# Changing a nanobody against a Bacillaceae SGNH/GDSL hydrolase family protein

The target hydrolase: MQKFLTALLAVGFLITLYLGQSHWNQERQASAKNKPVHQSSTSNIDDQNTEEQELLKLTSNWPANAVHQFKQSLKEDKPFTILFAGSPAIGSETDGSFPLIKEKLVKAFGERHINVELKTFNLTSTQLLYQKKQAEIAAVNADLIIFEPFIQKNNGEVLIKDTLQNTSKIIDDVQANKPETAFILQPAFPLYQAEIYPRQVAELKKYAQENKLTYLDHWTAWPDPTTAAMKDYLQPDMSAPSEQGYHVWSEYILNFLTNSKSESE

The starting nanobody binder, numbered sequentially along its chain like the target: EVKLVESGGGLVQPGGSLRLSCAASGSISDFSFMGWYRQTPGKQRDLVADIYFRGATRYGDSVKGRFTISRDNTKNTVYLQMNSLKPEDTAVYYCYGLSDGAEEYWGQGTQVTVSS

Structure prediction before any mutation:
Amino acid sequence: MQKFLTALLAVGFLITLYLGQSHWNQERQASAKNKPVHQSSTSNIDDQNTEEQELLKLTSNWPANAVHQFKQSLKEDKPFTILFAGSPAIGSETDGSFPLIKEKLVKAFGERHINVELKTFNLTSTQLLYQKKQAEIAAVNADLIIFEPFIQKNNGEVLIKDTLQNTSKIIDDVQANKPETAFILQPAFPLYQAEIYPRQVAELKKYAQENKLTYLDHWTAWPDPTTAAMKDYLQPDMSAPSEQGYHVWSEYILNFLTNSKSESE
Amino acid sequence: EVKLVESGGGLVQPGGSLRLSCAASGSISDFSFMGWYRQTPGKQRDLVADIYFRGATRYGDSVKGRFTISRDNTKNTVYLQMNSLKPEDTAVYYCYGLSDGAEEYWGQGTQVTVSS
């Protein structure tokens, strides 16, 4: 009996929030040219609700505020922007994993519903902040940022404590521009038999947990970096992933963002 | 379970001030964001202000510069300081929160009336 009353109240709250979001979305229409005015057809409403539910199933691993913003974007027929940002270790527009990741994300969610962008900086995070380049990240106005916070690029030049402070500063500056921007943190690729770098990545994971930031733990999909098997996942000079390394990394990212290998368990 | 409890509403003259409070029975750090919406009869609820876990804030255009949202983690409370109140600010004010699990919570509403 009390479960039914709780469910009725929850439904009422959801309806109320939807109405409030409609007003909120109108204030943000300056960023969207062709906002639908209204839907008068019952069949159009049913089709949009079904598509929305299917797309929302893909987002089960996303931060709560990103799911909330994506649902709002779908209702307003506006694209949701996903930005990959970090050091050159995350790839380029033409090389590495990013072109495939972009292609598959657009296919899974639909070109009408998402944009996928990339921003990389061949800088330490200290240099990035000194040059104020985090403004270029903010200027994208992304809804969700998959952020690689320069742990590998900073290794040997910036203490992990300072790297994490820089990470907070970058996040804070981006969210000062757009408070609803959500972050997922990730490390760069593992290095063969590195001694210090794995400890720094562990500190990043701990930082994410302490700050309630979603962490994309793709290292779990790689072979043990201390073993020779890892060499097959790196270029011969160990400076970048091999094709096999890019495959395991991109497949983890795609499965995480589309919930395609979570087994719906 | 988690409840949002509002206080601080009332009747005030134009130009006056009020401070709304919203106490969470759980921790306010369990919310991705919390804030305030307001509703006048016959209209949809409008965003007044919200505050995100990391401290970023947003304000509706009609209240910028007059209202300030803040949080006190030691009291698990979100505040809305409303200054320079106008008759147009008359509404029921609702506390709202989105949890880390993407569940939405609403307070019961508190009436604010600004009249001469």
């Amino acid at each position: 009996m009390q479960k039914f009353l709780t469910a009725l109240l929850a439904v009422g709250f959801l309806i109320t929030l939807y109405l409030g979001q409609s007003h909120w979305n109108q204030e943000r229409q300056a960023s969207a040219k062709n906002k639908p005015v209204h839907q008068s057809s019952t069949s159009n409403i049913d089709d949009q609700n079904t598509e929305e539910q299917e797309l929302l199933k893909l987002t089960s691993n996303w931060p709560a505020n990103a799911v909330h913003q994506f649902k709002q974007s779908l209702k307003e027929d506006k694209p949701f922007t996903i930005l990959f940002a970090g050091s050159p270790a995350i790839g380029s527009e033409t090389d590495g994993s990013f072109p495939l990741i972009k292609e598959k994300l657009v296919k899974a969610f639909g070109e009408r519903h998402i944009n996928v962008e990339l921003k990389t900086f061949n800088l330490t995070s200290t240099q990035l902040l000194y040059q104020k380049k985090q403004a270029e990240i903010a200027a994208v106005n992304a809804d969700l940022i998959i952020f690689e916070p320069f742990i590998q690029k900073n290794n040997g030049e910036v203490l992990i404590k300072d790297t994490l402070q820089n990470t907070s500063k970058i996040i804070d500056d981006v969210q000062a521009n757009k408070p609803e921007t959500a972050f997922i943190l990730q490390p760069a690729f593992p290095l063969y038999q590195a001694e210090i770098y794995p400890r720094q990545v562990a500190e990043l994971k701990k930082y994410a947990q302490e700050n309630k930031l979603t962490y994309l733990d793709h290292w779990t999909a790689w072979p043990d970096p201390t073993t020779a098997a890892m060499k097959d996942y790196l270029q011969p000079d160990m400076s970048a992933p091999s094709e096999q390394g890019y495959h395991v990394w991109s497949e983890y990212i795609l499965n995480f963002l589309t919930n395609s290998k979570s087994e719906s368990e | 379970e988690v409840k949002l409890v509002e206080s601080g509403g009332g009747l005030v003259q134009p130009g006056g001030s009020l401070r709304l409070s919203c106490a969470a029975s759980g921790s306010i750090s369990d919310f991705s964001f919390m804030g305030w919406y307001r509703q006048t009869p016959g209209k949809q609820r409008d965003l007044v202000a919200d505050i995100y876990f990391r401290g970023a804030t947003r304000y509706g255009d009609s209240v910028k510069g007059r209202f300030t949202i803040s949080r006190d983690n030691t009291k698990n409370t979100v505040y809305l300081q409303m200054n320079s109140l106008k008759p147009e600010d008359t509404a029921v004010y609702y506390c709202y929160g989105l949890s880390d699990g993407a569940e939405e919570y609403w307070g019961q509403g508190t009436q604010v009336t600004v009249s001469s």

Every structure and every change in binding described here is computed, not measured.

## 1. What do R58K and S99T do to the strength of the complex?

They are predicted to strengthen it, and this design becomes the template. In the binder's CDR2, Arg58 lies against the target's Pro179 and forms a salt bridge with Glu180. Lysine keeps both contacts and also packs against Glu180 as the pose shifts. In CDR3, Thr99 only grazes the target's Ala64, as serine does. Neither change can be credited alone.

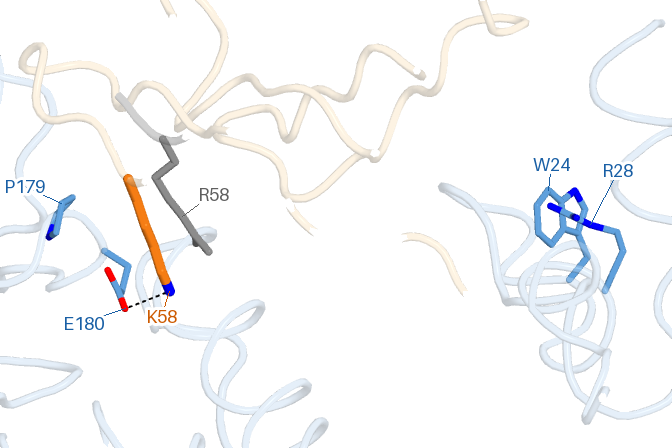
R58K near the target's Pro179 and Glu180, with the old side chain gray, the new one orange and target residues blue. Dashes in these pictures mark polar contacts in a single prediction; a bond that most other predictions lack is treated as absent in the text.

## 2. How should the design with Y52L and Y96Q rank against the template?

Far below it in predicted binding, with no reliable pose. In the template, Tyr52 of CDR2 rests on the target's Pro179 and Glu180, while Tyr96 of CDR3 packs against and hydrogen-bonds to the target's His68. Both changes remove an aromatic ring, and either could be responsible.

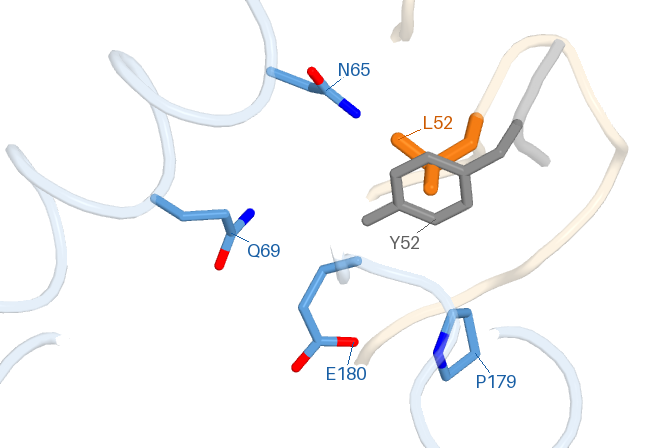
Y52L with the target's Asn65, Pro179 and Glu180.

## 3. Does R54K reduce binding to the target?

Yes, the prediction drops sharply, and the binder cannot be placed with confidence. Arg54 in CDR2 lies along the target's Ile171, forms a salt bridge with Asp172 and hydrogen-bonds to Asn211. Lysine keeps the charge, so the site probably needs arginine's longer reach or its flat, hydrogen-bonding guanidinium group.

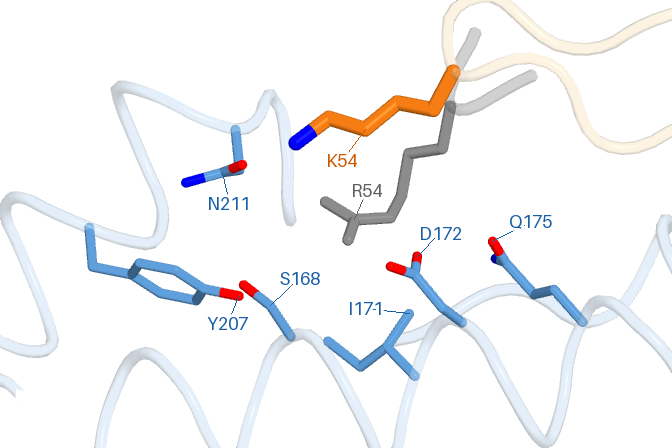
R54K laid onto the template's pose, near the target's Ile171, Asp172 and Asn211.

## 4. Is binding lower or higher after S32Q and Y52T?

Much lower, by prediction, and the pose is uncertain. Ser32 in CDR1 only brushes the target's Asn65, and glutamine may be too long there. Threonine, meanwhile, is probably too short to cover the target's Pro179 and Glu180 as Tyr52 does.

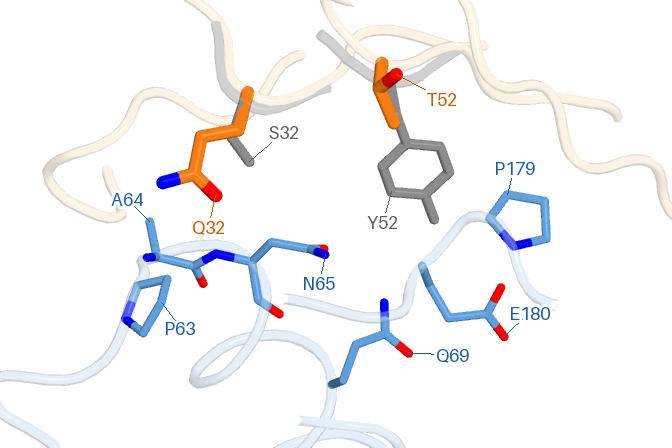
S32Q and Y52T laid onto the template's pose, near the target's Asn65, Pro179 and Glu180.

## 5. Is binding preserved with Y52F and K58R?

Yes, predicted binding is essentially preserved, and the template stays as it is. In a shifted pose, Phe52 keeps tyrosine's contacts with the target's Pro179 and Glu180 and also reaches Asn65. Arg58 matches lysine's packing and its salt bridge to Glu180. This suggests that the ring at 52 matters more than its hydroxyl, and that either positive residue can serve at 58.

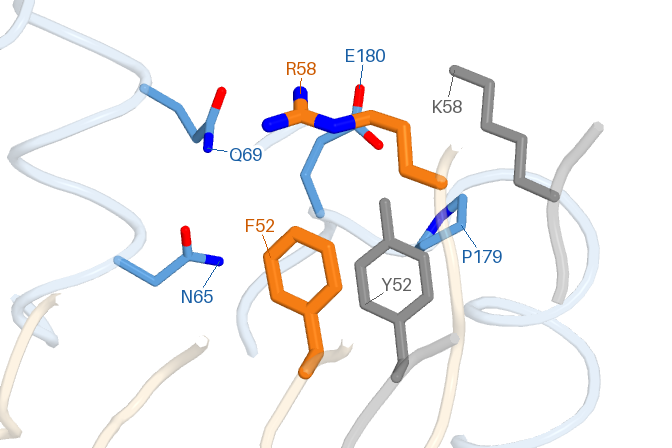
Y52F and K58R with the target's Asn65, Pro179 and Glu180.

## 6. What do S29Q and Y96L do to the strength of the complex?

They weaken it greatly in the model. Ser29 in CDR1 makes a backbone hydrogen bond to the target's Lys212, which Gln29 scarcely reaches in the shifted pose. Leu96 loses tyrosine's hydrogen bond and packing with the target's His68 and finds no lasting contact. Either loss could contribute.

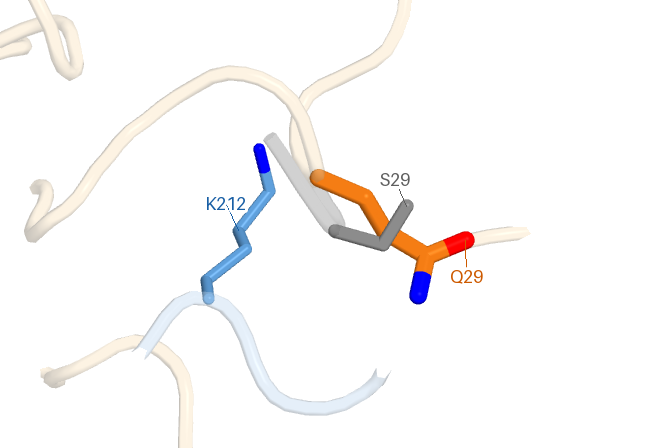
S29Q with the target's Lys212.

## 7. How should the design with S29R and Y105L rank against the template?

Above it in predicted binding, so it becomes the new template. Arg29 keeps serine's backbone hydrogen bond to the target's Lys212. Neither tyrosine nor leucine at 105, in CDR3, holds a contact with the target. The pose shifts and the binder's Leu98 gains packing against the target's Asn65, so the benefit may be indirect.

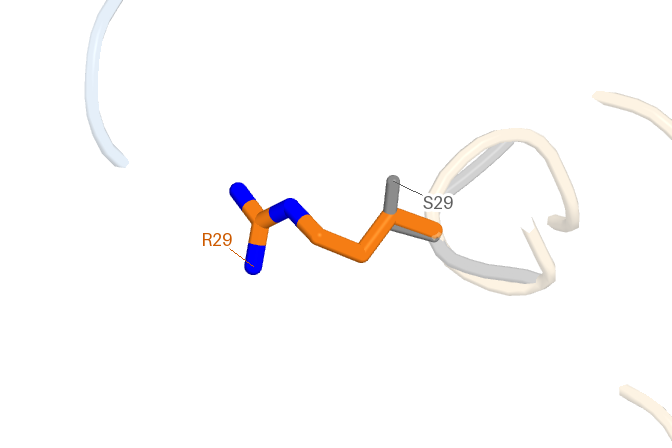
S29R with the old binder laid onto the new pose, where no target residue is close enough to be drawn.

## 8. Do Y52L and Y96F reduce binding to the target?

Yes, the computed loss is large, and no dependable pose emerges. Tyr96 by now only skims the target's His68, and phenylalanine keeps its ring. Suspicion therefore falls on Leu52, which lacks tyrosine's flat face for the target's Pro179 and Glu180, though the change is not isolated.

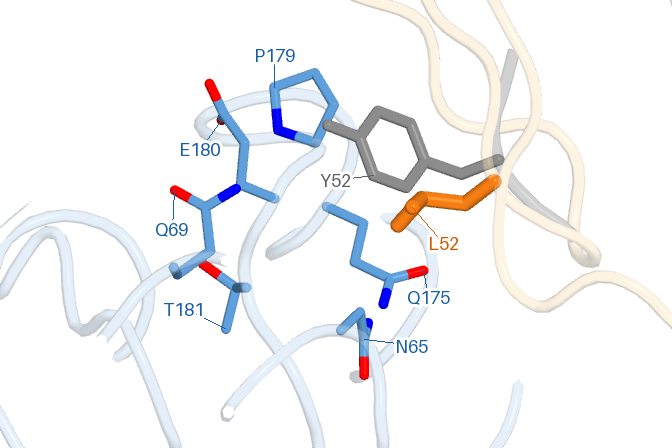
Y52L with the target's Asn65, Gln175, Pro179 and Glu180.

## 9. Is binding lower or higher after F33A?

Higher, the model predicts, and the change joins the template. Phe33 in CDR1 presses against the target's Asn65 and His68, whereas alanine just grazes Asn65. As the pose shifts, however, the binder's Tyr52 gains packing with the target's Asn65, and the binder's Ala102 with Val67. Removing the bulky ring seems to let other residues settle against the target.

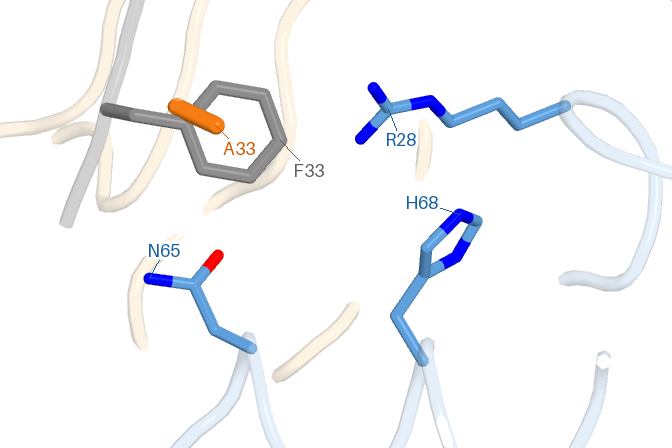
F33A with the target's Arg28, Asn65 and His68.

## 10. Is binding preserved with Y52W and E104Y?

No, it is predicted to fall steeply, and the placement is unreliable. Tyr52 now fits against the target's Asn65, Pro179 and Glu180, where tryptophan may be too large. Glu104 in CDR3 has only a faint contact with the target's His68, but swapping its charge for a ring could also matter.

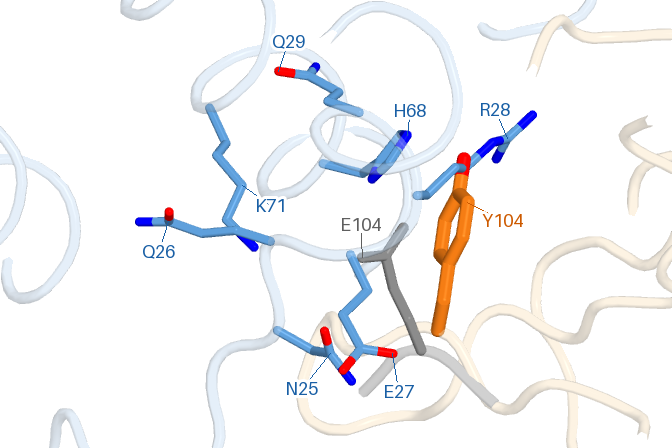
E104Y laid onto the template's pose, near the target's Arg28, His68 and Lys71.

## 11. What do Y52R and L98F do to the strength of the complex?

They are expected to weaken it severely, leaving no trustworthy pose. Arginine might pair with the target's Glu180, but it gives up the ring of Tyr52. Leu98 in CDR3 nestles against the target's Ala64, Asn65 and His68, which a rigid phenylalanine may crowd.

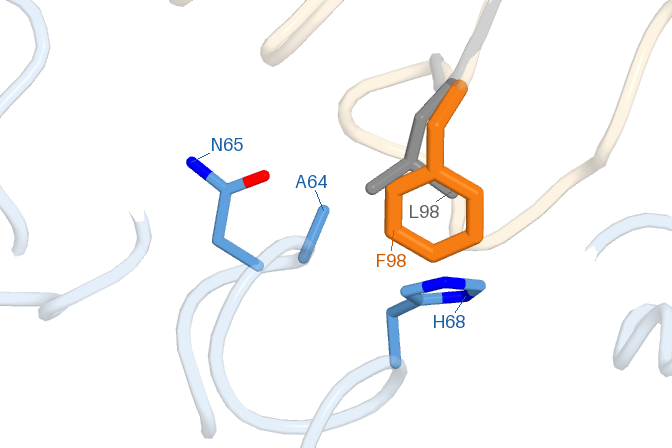
L98F laid onto the template's pose, near the target's Ala64, Asn65 and His68.

## 12. How should the Y52I design rank against the template?

Far below it in modelled binding. Tyrosine packs against the target's Asn65, Pro179 and Glu180, but in the shifted pose isoleucine only brushes Asn65, Gln175 and Pro179. This lone change is the clearest sign that greasiness is not enough at 52. The position appears to need a ring of about tyrosine's size.

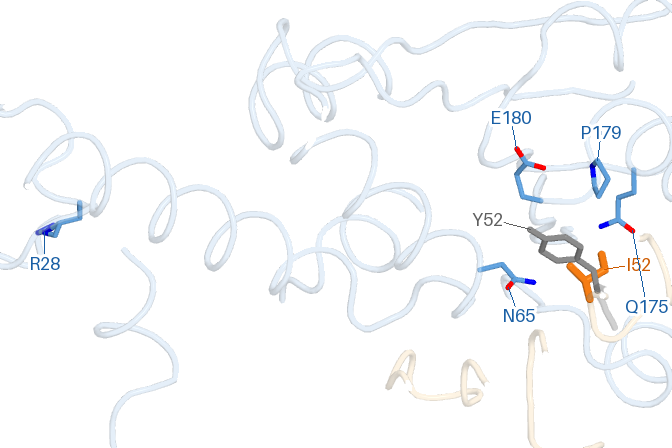
Y52I with the target's Asn65, Gln175, Pro179 and Glu180.

## 13. Do A33P and R54Y reduce binding to the target?

Yes, heavily in the prediction, with the pose left in doubt. Tyrosine cannot replace the salt bridge between Arg54 and the target's Asp172, even if it could cover Ile171. Ala33 has only slight contact with the target's Asn65, but proline there may distort the binder's backbone.

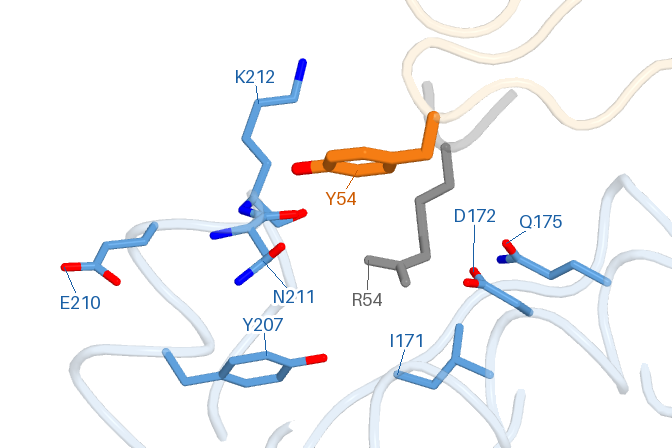
R54Y laid onto the template's pose, near the target's Ile171, Asp172 and Asn211.

## 14. Is binding lower or higher after E103R and E104P?

Predicted binding is much lower, and no convincing pose is found. In CDR3, Glu103 has no persistent target contact and Glu104 only skims the target's His68, so the contacts do not explain this. The altered charge or proline's backbone constraint may disturb the loop.

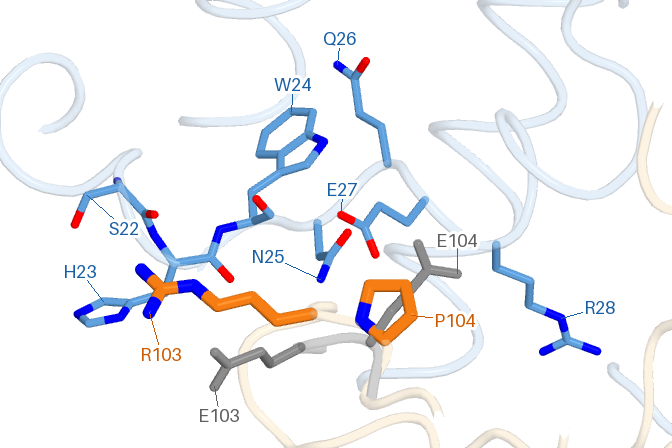
E103R and E104P laid onto the template's pose, near the target's stretch from Ser22 to Arg28.

## 15. Is binding preserved with D30S and S32T?

No, computed binding is greatly reduced. In the template's CDR1, Asp30 grazes the target's Lys212, and Ser32 grazes Ala64, Asn65 and Lys212. Now Ser30 hydrogen-bonds to Lys212 and Thr32 packs against Ala64 and Asn65. But the pose shifts, and the binder loses Arg29's backbone bond to Lys212 and Tyr52's packing with Asn65. The local gains seem to cost more useful contacts.

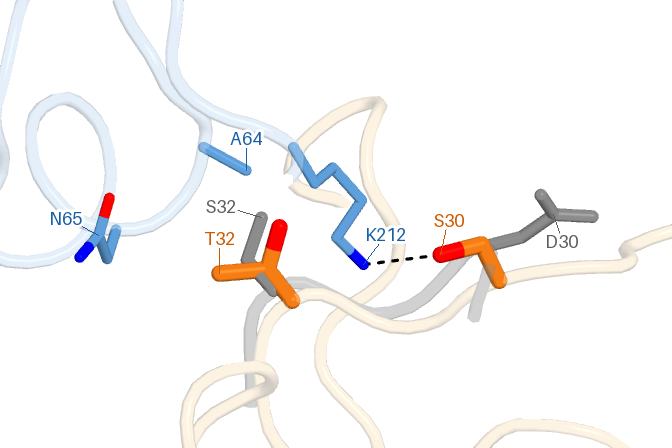
D30S and S32T with the target's Ala64, Asn65 and Lys212, the old binder laid onto the new pose.

## What does this target want from a binder?

The best design is the ninth, carrying S29R, F33A, R58K, S99T and Y105L. Its modelled interface is confident, and its predicted binding is far better than the start's.

Its sequence: EVKLVESGGGLVQPGGSLRLSCAASGSIRDFSAMGWYRQTPGKQRDLVADIYFRGATKYGDSVKGRFTISRDNTKNTVYLQMNSLKPEDTAVYYCYGLTDGAEELWGQGTQVTVSS

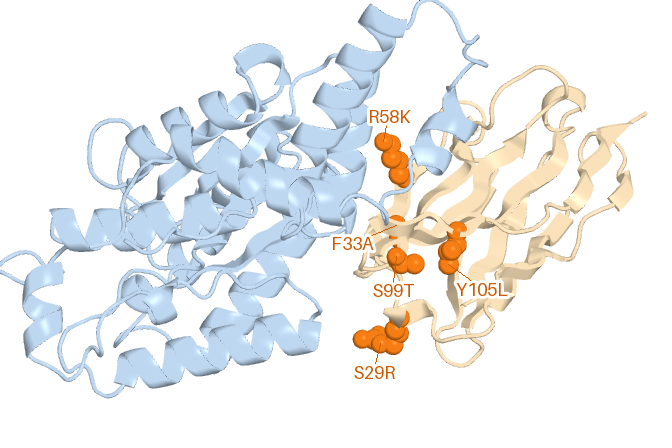
The final complex, with the target pale blue, the binder pale orange and the side chains that differ from the start as orange spheres.

In CDR2, the predictions favor tyrosine or phenylalanine at 52 against the target's Asn65, Pro179 and Glu180, arginine at 54 for Ile171 and Asp172, and a positive side chain at 58 for Glu180. The binder's Ala56 adds packing against the target's Gln175 and Pro179.

The target's Lys212 is held by backbone hydrogen bonds from the binder's Arg29 and Phe31, packing from Phe53 and a salt bridge from Asp100. The binder's nonpolar Leu98 and Ala102 cover the target's helical patch of Ala64, Asn65, Val67 and His68, and alanine is favored over phenylalanine at binder position 33.

The predictions argue against a non-aromatic residue at 52 and against replacing Arg54, even with lysine. Paired changes also suggest, less firmly, avoiding tryptophan at 52, larger residues at 32 or 98, proline at 33, and replacement of Tyr96 or Glu104.